Client: How does a nanobody grip a site where exposed hydrocarbon lies among charges of both signs? My target is a NIPSNAP family protein from Roseibium.

Target sequence: MLYDHRTYTCRPGTIKKHLKLYGEHGYDVQRKHLGQPVVYGAVESGNVNSYVHIWVYKDAADRAQRRAALGADPAWQAYLTKSADAAFLVSQVNQLMLPTAFFDPSET

Starting nanobody: EVQLVESGGGLVQTGDSLRLSCAASGSTSNIFLMAWFRQAPGKQRELVARVLSDGDIKYADFAKVRFTISRDTAKQTVYLQMSSLRPEDTAVYYCAVIRDDNLYWGQGTQVTVSS

Computed backbone of the complex, before any changes:
Amino acid sequence: MLYDHRTYTCRPGTIKKHLKLYGEHGYDVQRKHLGQPVVYGAVESGNVNSYVHIWVYKDAADRAQRRAALGADPAWQAYLTKSADAAFLVSQVNQLMLPTAFFDPSET
Amino acid sequence: EVQLVESGGGLVQTGDSLRLSCAASGSTSNIFLMAWFRQAPGKQRELVARVLSDGDIKYADFAKVRFTISRDTAKQTVYLQMSSLRPEDTAVYYCAVIRDDNLYWGQGTQVTVSS
Repeated sequence: MLYDHRTYTCRPGTIKKHLKLYGEHGYDVQRKHLGQPVVYGAVESGNVNSYVHIWVYKDAADRAQRRAALGADPAWQAYLTKSADAAFLVSQVNQLMLPTAFFDPSET
Repeated sequence: EVQLVESGGGLVQTGDSLRLSCAASGSTSNIFLMAWFRQAPGKQRELVARVLSDGDIKYADFAKVRFTISRDTAKQTVYLQMSSLRPEDTAVYYCAVIRDDNLYWGQGTQVTVSS
């Protein structure tokens, strides 16, 4: 199991507009290739202009294969173009994580 | 990871031309989009022009006539040729790249157009 924890930050006042754009144009095609995310949530306290989404893969090879398929999908490319043109996103950070021995991800 | 280095900014007079460059280095395979944005004092960052990996180009309305975006795929470099510059073009100009679904920003280069 390999987790990809992603934190994306939007310009102040734009996160609702960005998430609307993503929900309309990006979410379905991203799920088509990456599967159901473990978490997808807007930050409620702290940097409220950010959101977190976590994806799960079998291993690094699975992640590379599924992300390559996503990147080749014209619907995903159309979303990325719309997102870039809107310029709501300021930064994107990710951390690859492994489950700990005491944590069973299938129980959540 | 992509590092972006902008150059070519400076102080110029109304009517002058400038050419901005942005070189992408590091992991530059699978670049989907290269773009120029600008941010004037007190304004939000706005698109100037962008080019997709298939060659498709979009200009902002203010840029369509006076600015030309181009890229050198071999050097992974994007250019912005700006002509007939006006005081309202004064801004920090930022390079942006999308690679592997991630958006990367340069540090920006200042363009100042005096009357």

Consultant: It has to match both chemistries. With each chain numbered sequentially, not by an antibody scheme, the target offers helical W76, L80 and A84 for packing, with acidic D85 and basic R6 and R67 as polar partners. All structures and binding effects here are computed rather than measured.

Client: What do F32Y and L33A in CDR1 do together with R50S in CDR2?

Consultant: They give a large predicted loss. Originally, binder F32 rests against target Q77, L80 and T81, L33 meets target A84, and R50 forms a salt bridge with target D85. Serine cannot keep that bridge, but the variant has no reliable placement, so the cause is uncertain.

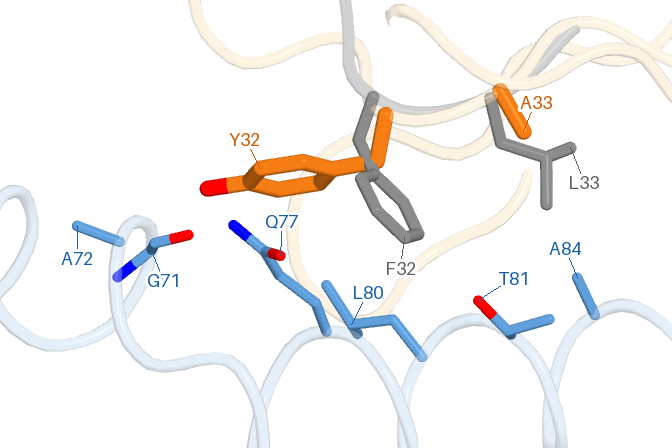
F32Y and L33A are overlaid on the earlier pose, with old side chains gray, new ones orange, and target residues including Q77, L80, T81 and A84 blue. These views use one predicted model apiece and draw its polar contacts as dashes; the description keeps to bonds found in a majority of the models.

Client: And D100A in CDR3?

Consultant: The predicted effect is negative. The backbone of binder D100 hydrogen-bonds to target R67, whereas alanine hardly reaches it. The acidic side chain may help hold the loop near that arginine.

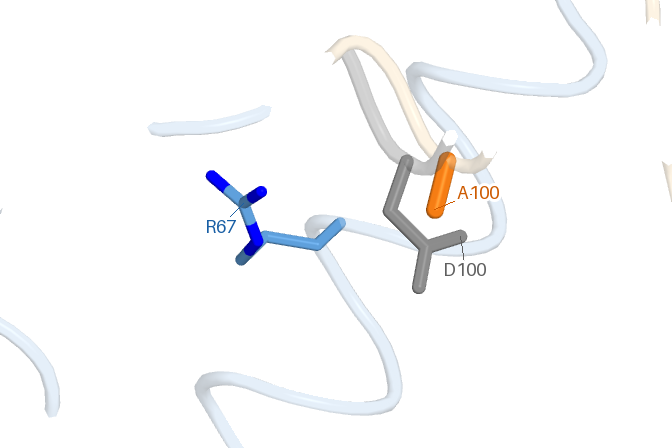
D100A is shown beside target R67.

Client: What about F32G, R50E and N102L, one in each CDR?

Consultant: The calculation strongly disfavors them. They remove the binder's aromatic ring, reverse the charge facing target D85, and delete an amide that hydrogen-bonds to target R6. Any could matter, and no dependable pose emerges.

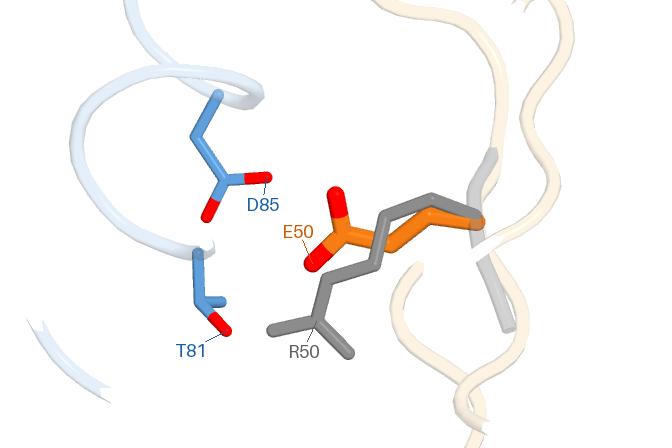
R50E is overlaid on the earlier pose near target T81 and D85.

Client: How does D100W fare?

Consultant: It is expected to be a weaker binder. Tryptophan lies against target A68 and G71, but the backbone bond to target R67 goes. Binder L33 also leaves target A84, and binder D101 loses its hydrogen bond to target W76. The new packing apparently does not repay this.

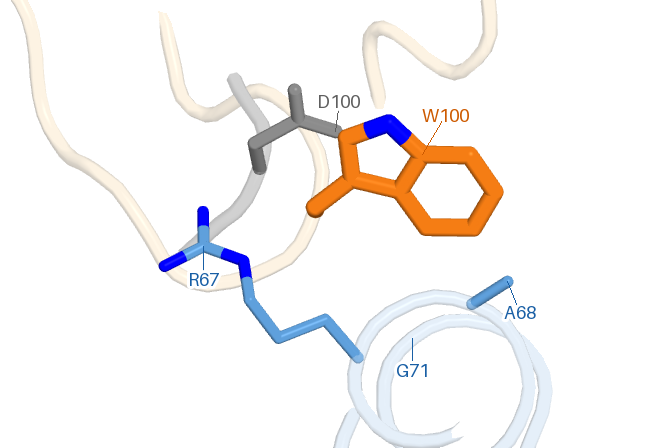
D100W appears with target R67, A68 and G71.

Client: And the neighboring substitution, D101S?

Consultant: That is a predicted gain, and it becomes the running best. Aspartate makes a salt bridge with target R67 and contacts target W76, L80 and Q92. Serine keeps only the hydrogen bond and packing with W76, while binder K58 gains packing against target D85. The contacts do not readily explain the gain; perhaps a small neutral group is cheaper to bury than a carboxylate.

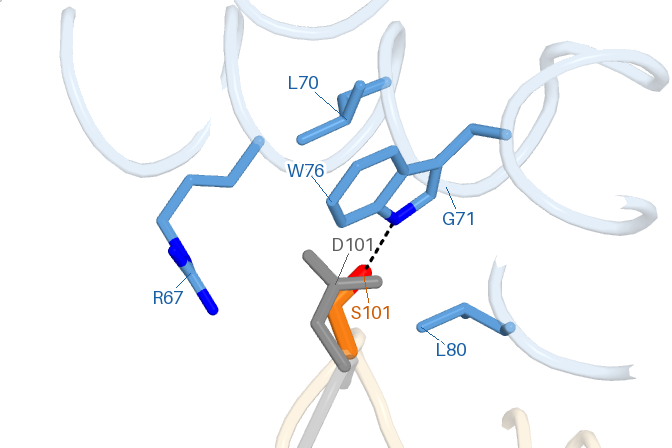
D101S is shown among target R67, L70, W76 and L80.

Client: From there, what does S101V do?

Consultant: Its predicted effect is strongly negative. Valine touches target L70 and W76 but has no hydroxyl to bond with the latter, and binder D100 loses its backbone bond to target R67. A branched, nonpolar group may shift the loop.

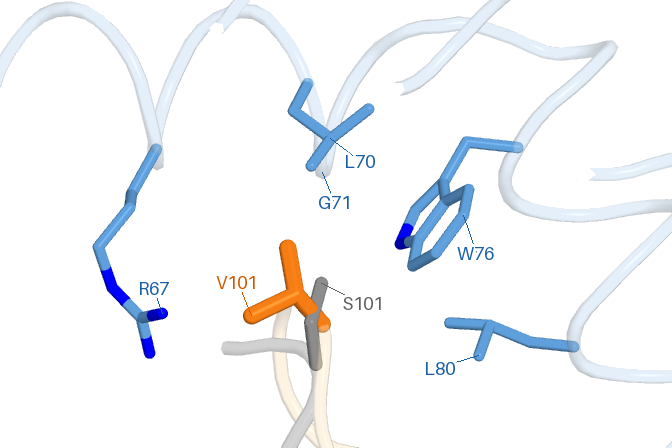
S101V appears with target R67, L70, W76 and L80.

Client: Keeping serine there, what about D100S?

Consultant: A much weaker binder is expected. As with alanine, the backbone bond to target R67 gives way to a glancing contact, again suggesting that aspartate's charge helps.

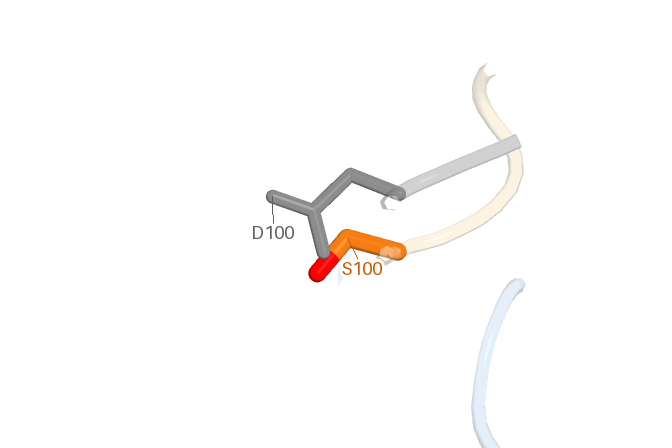
D100S is shown with no target residue close enough to draw.

Client: Suppose L33K in CDR1 accompanies I98V and S101G in CDR3.

Consultant: The predicted loss is large. In the running best, L33 and I98 only graze the target around A84, while S101 bonds to target W76. Glycine removes that hydroxyl and may loosen the loop, but the variant's position is too uncertain to tell.

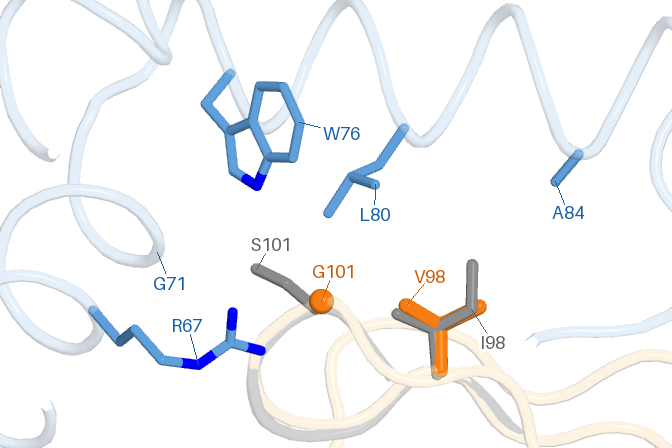
S101G and I98V are overlaid on the earlier pose near target W76, L80 and A84.

Client: What of F32W and L33P, with L52Y in CDR2?

Consultant: This variant is heavily disfavored by the calculation. Binder F32 and L52 sit against the target helix bearing Q77, L80 and T81. Larger rings might crowd it and proline might distort CDR1, though no trustworthy pose supports either idea.

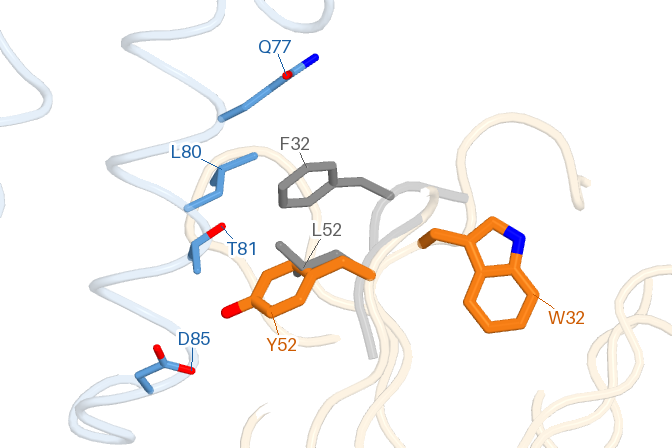
L52Y and F32W are overlaid on the earlier pose beside target Q77, L80, T81 and D85.

Client: And R50K, S101H and N102E?

Consultant: Binding is predicted to be much weaker. The replaced residues bond to target D85, W76, and the R6 and R67 pair, respectively. Lysine keeps the charge and glutamate looks suited to arginines, yet the combination finds no convincing placement.

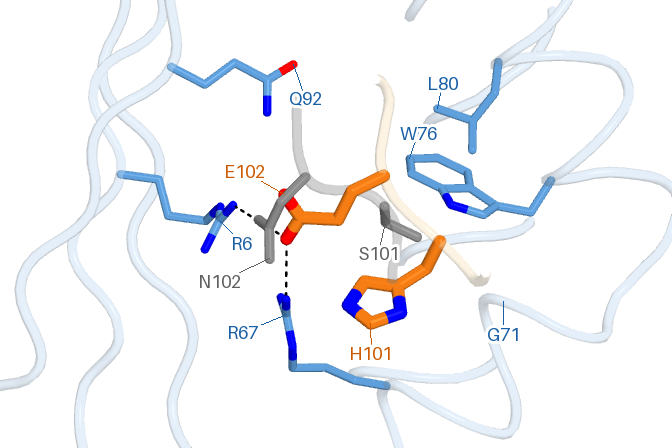
S101H and N102E appear with target R6, R67, W76 and Q92.

Client: What happens with M34S in CDR1?

Consultant: The calculation favors it, so it joins D101S in the running best. Neither side chain touches the target consistently, so contacts do not explain this. An indirect effect on loop shape is possible.

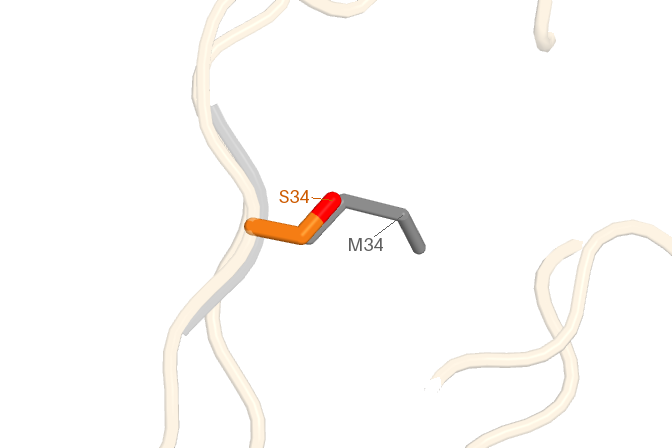
M34S is shown with no target residue within drawing range.

Client: On that background, how about F32Y, R50D and L52I?

Consultant: The predicted effect is sharply negative. Tyrosine gains a hydrogen bond to target T81 but leaves L80, isoleucine scarcely meets T81, and binder Q44 loses its bond to the target P12 backbone. Aspartate puts a negative charge beside target D85, replacing the salt bridge. Repulsion is a plausible cause, though not isolated.

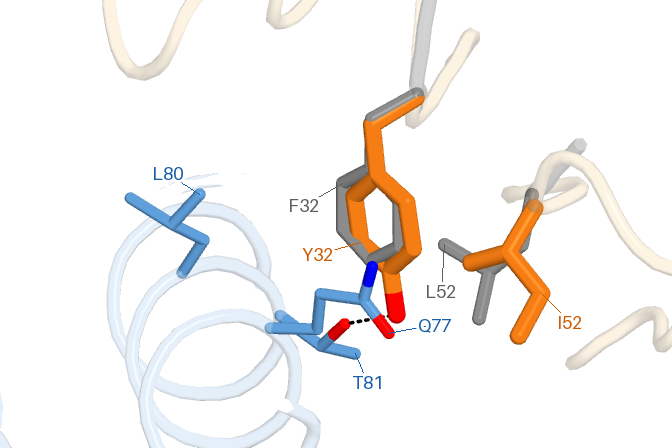
F32Y and L52I appear with target Q77, L80 and T81.

Client: What about L52Q and D56N in CDR2, plus L103W in CDR3?

Consultant: They bring a large predicted gain, and all are carried forward. Glutamine adds a hydrogen bond to the packing against target T81. Tryptophan keeps leucine's contacts with target Q92 and extends over A84 and L89, a nonpolar patch suited to a broad ring. Binder position 56 makes no lasting contact either way.

Elsewhere, binder R45 settles against target V90, binder N102 bonds to target Q92, and binder W105 trades a bond to the V90 backbone for packing with L89. No single substitution can take the credit.

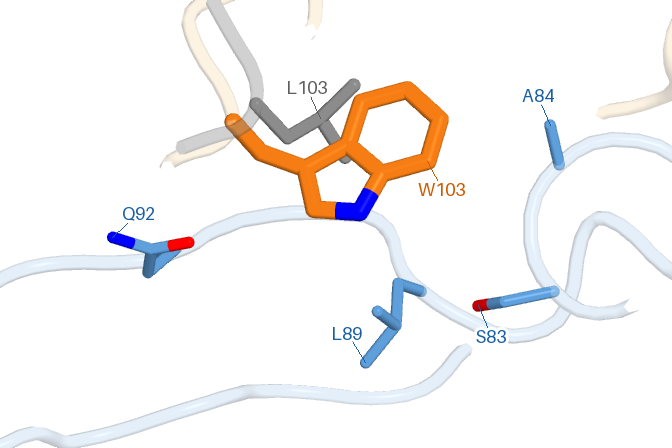
L103W is shown with target S83, A84, L89 and Q92.

Client: And R50T, I98V and S101R?

Consultant: That variant is expected to bind far more weakly. It replaces the binder's partners for target D85, L80 and W76. Threonine cannot form a salt bridge and arginine may be too bulky, but the new pose is unresolved.

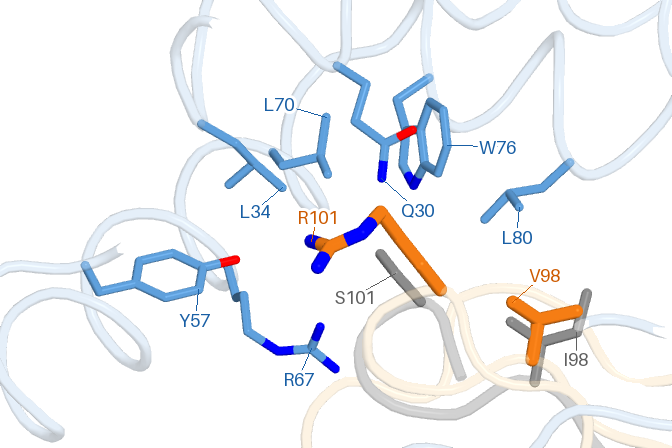
S101R and I98V appear with target residues including R67, L70, W76 and L80.

Client: What does F32E do alone?

Consultant: It produces a predicted loss. Phenylalanine covers target Q77 and L80, while glutamate only brushes G71 and L80. Binder L33, F37 and L47 gain packing, but binder Q44 and Q52 lose hydrogen bonds to target P12 and T81. A charge probably suits this surface poorly.

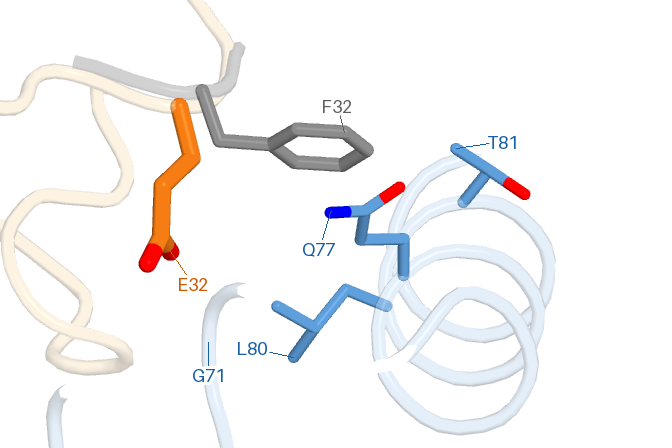
F32E is shown with target G71, Q77, L80 and T81.

Client: How about F32L, D100S and S101N?

Consultant: They are disfavored by the calculation. Leucine keeps the packing with target Q77 and L80, and serine the backbone bond to target R67. Asparagine bonds to target W76 and the R67 backbone, and its packing moves from W76 to L70. Binder L33 replaces Q52 in packing against target T81. With so much retained, the contacts offer no clear explanation.

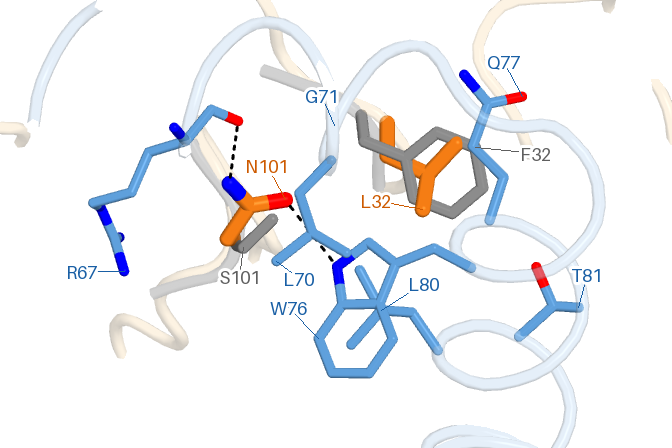
S101N and F32L appear with target R67, L70, W76, Q77 and L80.

Client: Which design comes out best overall?

Consultant: The one carrying M34S, L52Q, D56N, D101S and L103W. It is expected to be a much stronger binder than the start, and its interface is modelled with confidence.

Its sequence: EVQLVESGGGLVQTGDSLRLSCAASGSTSNIFLSAWFRQAPGKQRELVARVQSDGNIKYADFAKVRFTISRDTAKQTVYLQMSSLRPEDTAVYYCAVIRDSNWYWGQGTQVTVSS

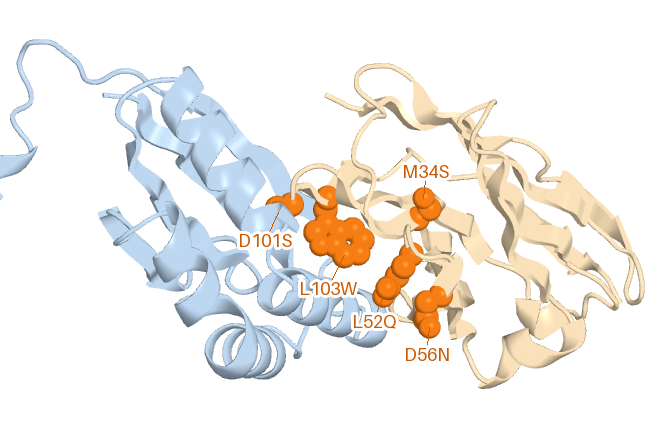
The whole complex shows the target pale blue and the binder pale orange, with side chains that differ from the start as orange spheres.

Client: So what does this target want from a binder?

Consultant: The predictions favor nonpolar cover edged with polar partners. Binder F32 and I98 cover target L80, a broad ring at binder 103 spans target A84 and L89, and framework F37, Q44, R45 and W105 extend the interface. Positive binder R50 and K58 pair with target D85, and binder Q52 bonds to target T81. In CDR3, they favor aspartate at 100 near target R67 and small, polar serine at 101 against target W76, with N102 reaching target R6, R67 and Q92. Serine is also preferred over methionine at binder 34.

They argue against glutamate at binder 32, valine at 101, and replacing D100. Every variant lacking R50 also shows a large predicted loss, though always alongside other substitutions, so keeping that arginine is the cautious choice.